The target is a putative DNA methyltransferase from an unclassified member of the Caudoviricetes, the tailed phages. Its binding site consists of loops and one face of a helix.

Target sequence: MGKRSDFIRRASDKYLTPFKAVAPIIPFVQHVKTFTEPCAGDGRLVRHFEHFGKRAKRFFDLTPDSLFVARGDALAETYEDVDAVFTNPPWSRPILHAMIVHFVENSKEAWLLFDADWAHTKQSKPFMKWCTDIVPIGRQIWIDETTMAGKDNAAWYRFTRESDGVTRFHEYAR

Starting minibinder, 63 residues: SAREKLQALIKEFRAILAEDDIQSPENRAKMREILRKAEEILRKEPSDDARELIDYIRSHLAR

Backbone model:
């Protein structure tokens, strides 16, 4: 009950994305050379994907946490100029769901990192027709500046208009 | 001010990151010049933002 709301969060509702969160989807995104990160926060996820040879054409956030991250609104942009959207979006359901719809309509494919429990909820049902892949990354330690760690199971979700209607749930390494 | 100079350098670097060929000889030369200026700023007035800019540019130049 309320696992998404159990997290102690900073004012911006941001999460640190560890390097280990990116490695699991690399086998699934070999075709992606360029991406945009429209919820970039402090830019940490961008730096992780750049480490794997992907190029961030743009990265921005509505409330940036770093001078390297431009200010912008994910829902006001289009993403057909890159191979994929990679992002750790806000997890609140109204915003998350609006972003799923927007990315499906305005990108070639989008990989969103958020809580694994979402796929088990009734609220996910309208969006699953676009979800082609779920790649679990397990329990993640989300660190705020107070050194307290919150943990949620997280997964990458791939959304695309080109879905065949089948969602593939992938095994992750023990 | 040093902060204003640093913000301008960050803006220049982000503009390079938006280009199709970040690693062109022209862009690598621009990155080296930004790096030199950022190192000067860091030496005169240490800051986490200057250190981060330096580290980020170096990660791209190492490619």
């Amino acid at each position: 009950m309320g696992k998404r709301s159990d997290f102690i969060r900073r004012a911006s509702d941001k999460y640190l994305t560890p390097f280990k969160a990116v490695a699991p989807i690399i086998p699934f995104v070999q075709h992606v050379k360029t991406f945009t990160e429209p919820c970039a926060g402090d830019g940490r996820l961008v730096r992780h994907f750049e480490h794997f040879g992907k190029r961030a054409k743009r990265f921005f956030d509505l409330t940036p946490d770093s001078l390297f991250v431009a200010r912008g609104d994910a829902l006001a942009e289009t993403y057909e100029d890159v191979d994929a959207v990679f992002t750790n979006p806000p997890w609140s359901r109204p915003i998350l769901h609006a972003m799923i719809v927007h990315f499906v309509e305005n990108s070639k494919e989008a990989w969103l990192l958020f809580d694994a429990d979402w796929a088990h909820t009734k609220q996910s049902k309208p969006f699953m027709k676009w979800c082609t892949d779920i790649v679990p990354i397990g329990r993640q330690i989300w660190i705020d500046e107070t050194t307290m760690a919150g943990k949620d199971n997280a997964a990458w979700y791939r959304f695309t208009r080109e879905s065949d209607g089948v969602t593939r749930f992938h095994e992750y390494a023990r | 001010s040093a902060r204003e100079k640093l913000q301008a350098l960050i803006k220049e670097f982000r503009a390079i990151l938006a280009e199709d060929d970040i690693q062109s000889p022209e862009n690598r030369a621009k990155m080296r010049e930004i790096l030199r200026k950022a190192e000067e700023i860091l030496r005169k007035e240490p800051s986490d933002d200057a250190r981060e800019l330096i580290d980020y540019i170096r990660s791209h130049l190492a490619r």

The target presents hydrophobic F59, L67, F68 and A70 alongside charged R47, E50 and R55. The binder meets them with helices 1 and 3 and adjoining loops. All structures and outcomes here are computed by a model, and none has been measured.

## Variant 1: R14Y, E52H

Following R14Y and E52H, the target is predicted to be bound worse than by the starting design, our first baseline. Binder R14 in helix 1 and E52 in helix 3 both rest against target F68. The variant cannot be placed reliably, so its contacts are unknown.

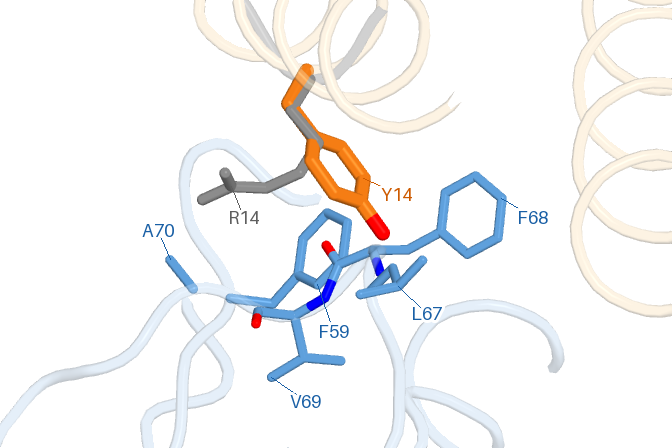
R14Y, overlaid on the baseline pose near target F68 and A70, with the old side chain gray, the new one orange and target residues blue. The close-ups each come from a single predicted structure, whose polar contacts are dashed; the text follows the consensus of the predictions, so the two can differ.

## Variant 2: R14W, L17E

R14W with L17E is predicted to be affinity-reducing. In the baseline, binder L17 in helix 1 lies against target F59. No dependable complex emerges, but a carboxylate probably suits that ring poorly, and tryptophan lacks arginine's flexibility.

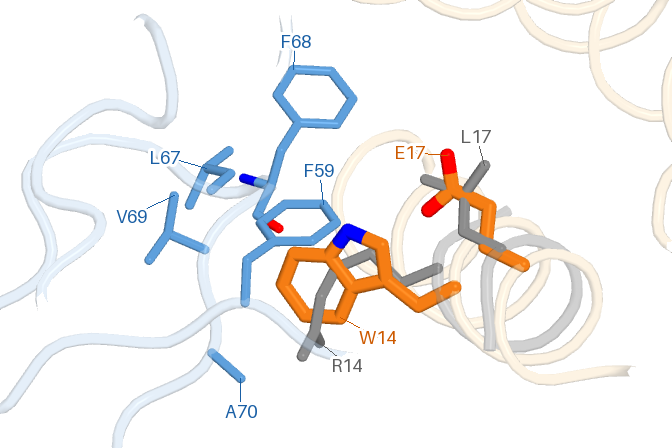
R14W and L17E, overlaid on the baseline pose near target F59 and F68.

## Variant 3: A18F, E52K, R63N

A18F, E52K and R63N yield a binder expected to grip less firmly. They enlarge a helix 1 residue grazing target R55 and K57, reverse a charge beside target F68, and shorten the terminal residue that hydrogen-bonds to the target E50 backbone. With the placement uncertain, any could be responsible.

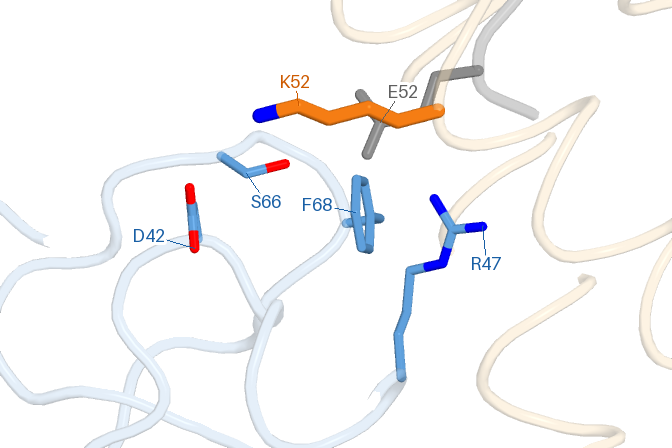
E52K near target D42, R47, S66 and F68.

## Variant 4: I22P, L53F

With I22P and L53F, the modelled interaction gains greatly in strength, and both changes enter the baseline. The loop proline retains isoleucine's contact with target R55, and the helix 3 phenylalanine retains leucine's with target F68. Proline may stiffen the loop and phenylalanine may fit its aromatic partner better, but their effects cannot be separated.

Elsewhere, binder Q7 reaches target L67, binder R14 reaches target F59, and binder R63 forms a salt bridge with target E50. Binder Y56 leaves target F68.

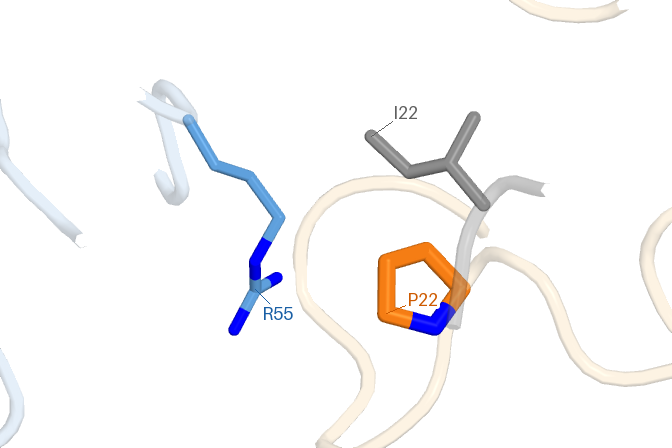
I22P beside target R55.

## Variant 5: A18Y, Y56W

Prediction places A18Y with Y56W far below the baseline, with no reliable binding geometry. Binder Y56 in helix 3 touches target F59 and hydrogen-bonds to target E50. Losing its hydroxyl may matter, as may added bulk at binder position 18.

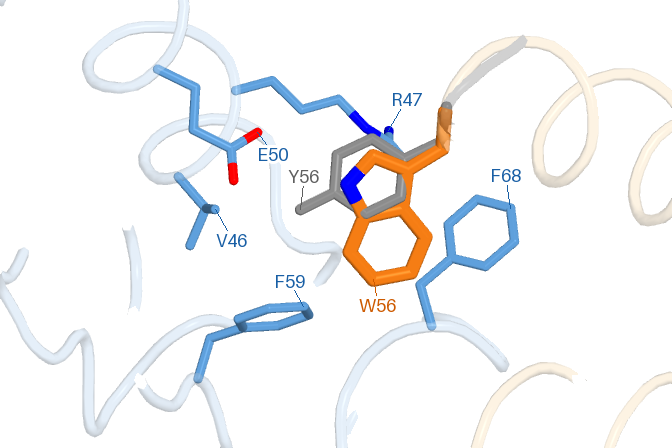
Y56W, overlaid on the baseline pose near target E50 and F59.

## Variant 6: R3I, R14L, A18Y

Following R3I, R14L and A18Y, predicted binding is far worse and the placement unresolved. Binder R3 and A18 only brush the target, whereas R14 hydrogen-bonds to the backbone of target L67 and F68. A leucine side chain cannot donate such bonds, which plausibly contributes.

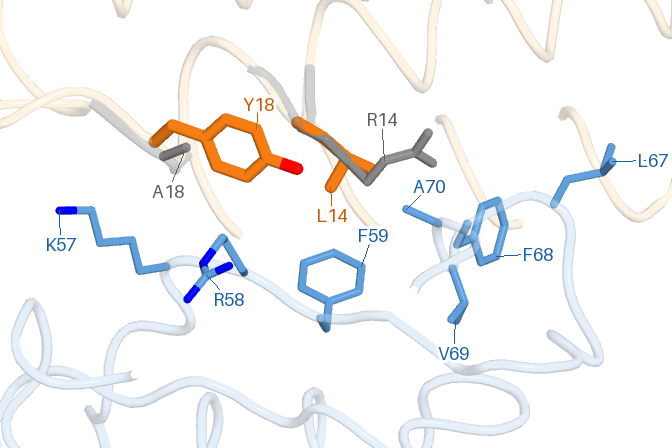
R14L and A18Y, overlaid on the baseline pose near target K57, F59, L67 and F68.

## Variant 7: R3A, R14M, L17D

R3A, R14M and L17D are computed to be strongly affinity-reducing together. The new contacts are uncertain. Methionine offers length without arginine's hydrogen-bond donors, and aspartate would bring charge to target F59, so both are possible causes.

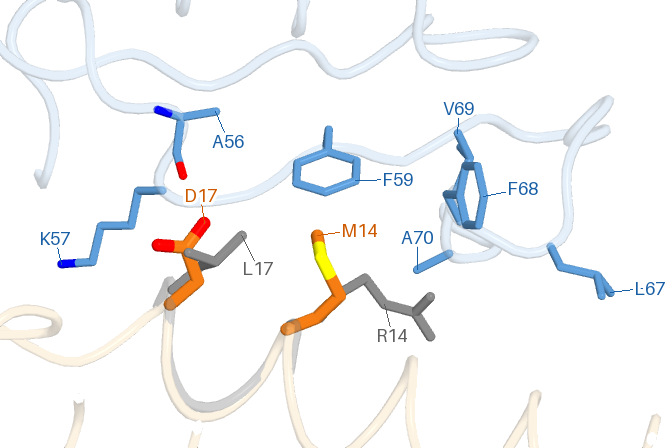
R14M and L17D, overlaid on the baseline pose near target F59, L67 and F68.

## Variant 8: Q7K, I10L

Q7K and I10L yield a binder predicted to grip far less firmly. Both helix 1 positions still touch target L67, and the leucine also meets target F68. However, binder R14 loses its bond to the target L67 backbone, and binder R63 its salt bridge with target E50, suggesting a shift across the interface.

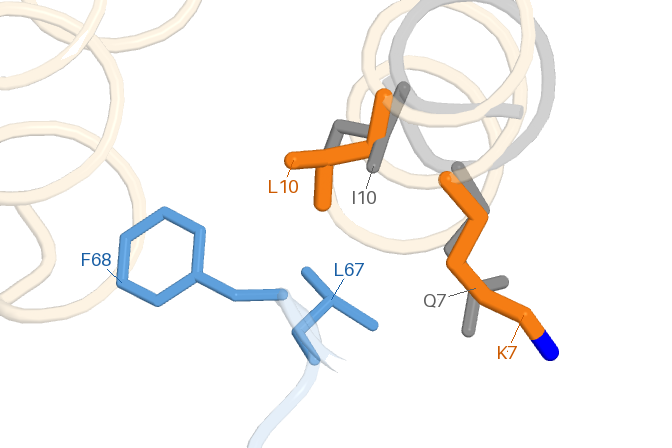
I10L and Q7K beside target L67 and F68.

## Variant 9: Q7I, Y56W, H60F

With Q7I, Y56W and H60F, the modelled interaction loses strength. Binder I7 keeps contact with target L67, while binder F60 in helix 3 finds no lasting partner. The tryptophan lies against target R47, F59 and F68 but lacks tyrosine's hydrogen bond to target E50, a loss that packing may not repay.

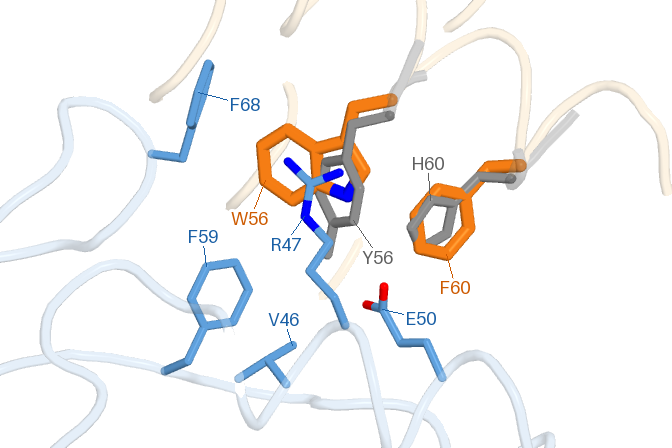
Y56W and H60F near target R47, E50, F59 and F68.

## Variant 10: I10W, E19K

Prediction puts I10W with E19K far below the baseline. The tryptophan trades target L67 for F59, and the loop lysine loses glutamate's backbone hydrogen bond with target R55. Binder R14 also loses its bonds to the target backbone and its contact with target A70, perhaps displaced by the large ring one turn away.

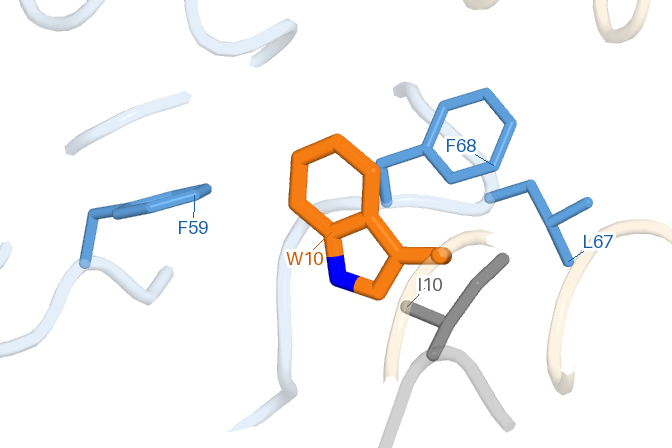
I10W among target F59, L67 and F68.

## Variant 11: D48P, H60Y

Following D48P and H60Y, the target is predicted to be bound better, and both join the baseline. Direct contacts do not explain this: binder position 48 has no stable partner before or after, and position 60 merely skims target R55 instead of E50. Binder Y56 does regain target F68, possibly through an adjustment of helix 3.

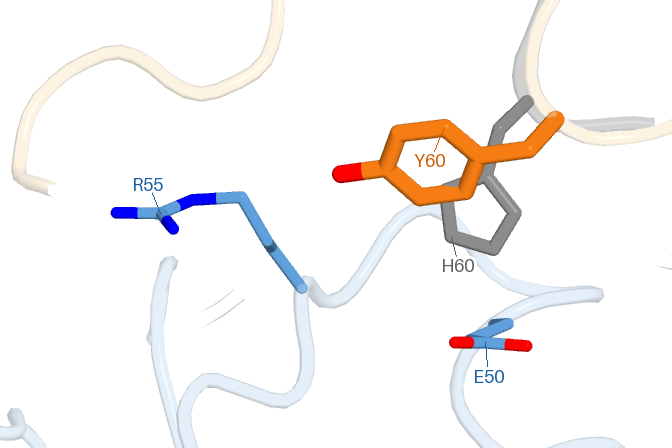
H60Y near target E50 and R55.

## Variant 12: Q7V, I10V, E19Y

The combination Q7V, I10V and E19Y is predicted to be strongly affinity-reducing. Binder V10 keeps target L67 and F68, but binder V7 scarcely reaches the former. The loop's hydrogen bond from position 19 to target R55 disappears, and binder R14 leaves target F59. These losses may add up.

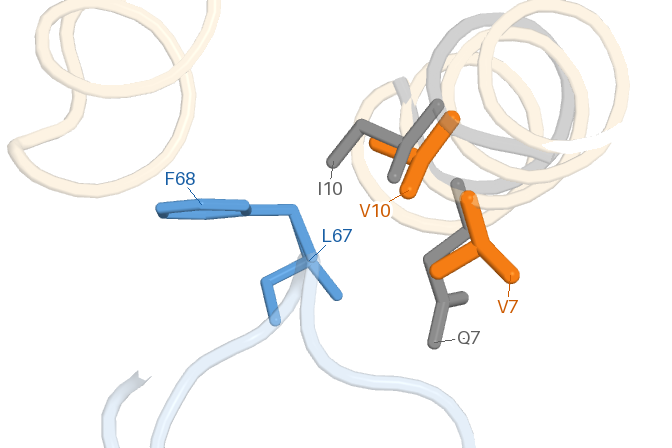
I10V and Q7V beside target L67 and F68.

## Variant 13: A18M, P22D, D49W

A18M, P22D and D49W yield a binder expected to grip far less firmly, with no trustworthy placement. Removing the proline beside target R55 may loosen the loop, while the larger side chains could crowd target K57 and L67.

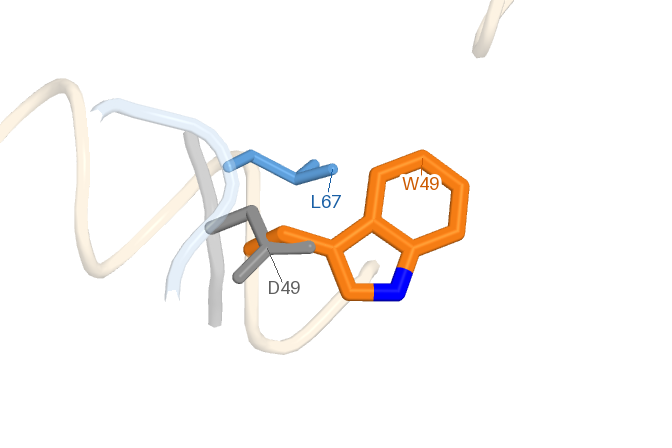
D49W beside target L67.

## Variant 14: Q7E, F13Y, A18M

With Q7E, F13Y and A18M, all in helix 1, the modelled interaction weakens greatly. Binder E7 still meets target L67, position 13 stays off the interface, and the methionine reaches target R58. Binder R14 again leaves target F59, but the contacts hardly explain so large a drop.

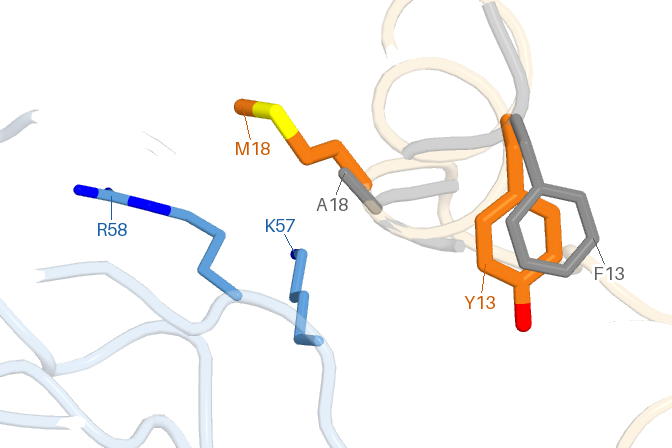
A18M and F13Y, shown with target K57 and R58.

## Variant 15: I10A, P48D

Prediction places I10A with P48D below the baseline. The alanine keeps target L67 but loses F68. Binder E52 trades a salt bridge with target R47 for a hydrogen bond to target S66, and target L67 gains binder F53 while losing binder Q7. Either reduced packing or removal of the proline could be the cost.

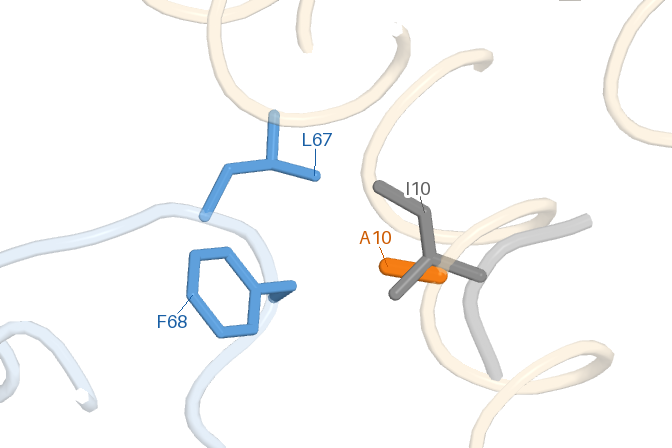
I10A near target L67 and F68.

## Variant 16: A18T, D49Y, E52T

Following A18T, D49Y and E52T, predicted binding is far worse, and the geometry is uncertain. Threonine cannot replace binder E52's salt bridge with target R47, and both threonines may destabilize their helices. The tyrosine could also crowd target L67.

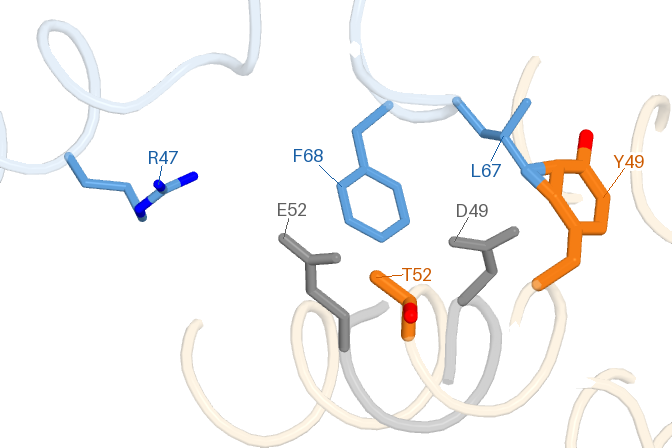
D49Y and E52T near target R47, L67 and F68.

## Variant 17: Q7E, I10A, Y60H

Together, Q7E, I10A and Y60H are computed to be affinity-enhancing, and all enter the baseline. The restored histidine hydrogen-bonds to target E50, the glutamate only grazes target L67, and the alanine keeps L67 while releasing target F68.

As in variant 15, binder E52 moves from target R47 to S66 and binder F53 reaches target L67. Binder Y56 also gains target F59, while binder D49 leaves target L67. Q7E and I10A each appeared in a poorer variant, so their value probably depends on the accompanying residues.

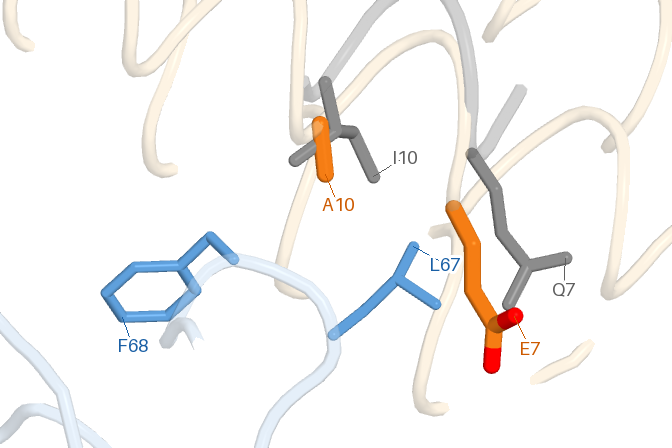
I10A and Q7E near target L67 and F68.

## Variant 18: D20S, E52K, Y56T

D20S, E52K and Y56T yield a binder predicted to grip far less firmly, with no settled pose. Binder D20, in a loop, only skims target R55. More plausibly, threonine cannot span target R47, E50, F59 and F68 as tyrosine does, and lysine may repel target R47.

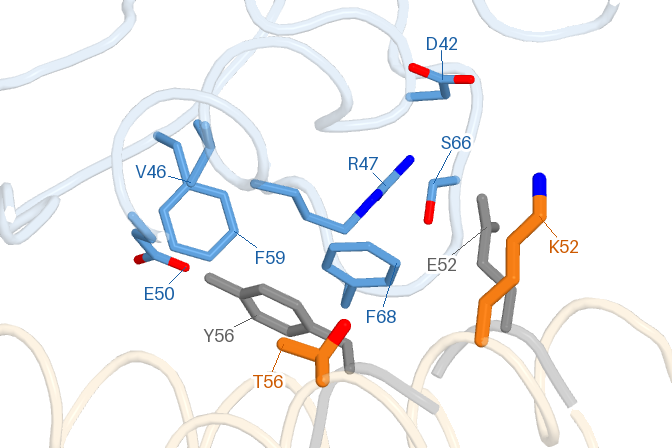
Y56T and E52K near target R47, E50, F59, S66 and F68.

## What the target favors

Variant 17 is the best design, predicted to bind far better than the start. It carries Q7E, I10A, I22P, D48P and L53F.

Final sequence: SAREKLEALAKEFRAILAEDDPQSPENRAKMREILRKAEEILRKEPSPDAREFIDYIRSHLAR

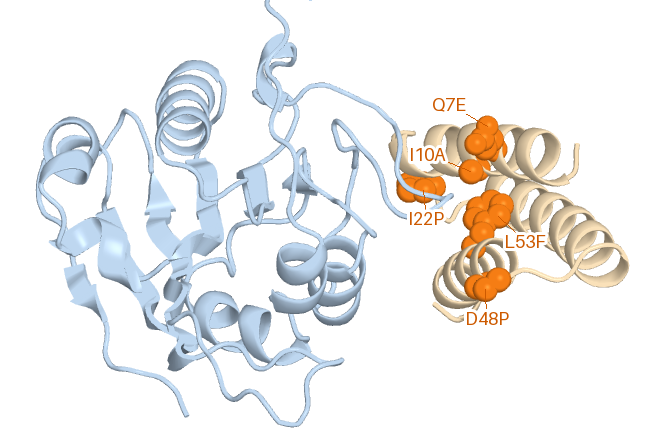
The final complex, with the target pale blue, the binder pale orange and side chains that differ from the start as orange spheres.

The predictions favor covering the target's hydrophobic loops: binder L17 on target F59, aromatic F53 on target L67 and F68, and binder R3, L6 and A10 around target L67. They also favor side chains that both pack and hydrogen-bond, notably binder R14, which bonds to the target F68 backbone, and binder Y56, which bonds to target E50. Binder H60 and R63 give E50 further polar partners, binder E52 engages target S66, and backbone bonds link binder L17 and E19 to target R55. Prolines at binder positions 22 and 48 accompany predicted gains.

On the binder, the predictions discourage replacing R14, E52 or Y56, putting an acid at position 17, enlarging A18, or placing an aromatic ring at 49. Every variant combines changes, so these preferences for individual positions remain inferences.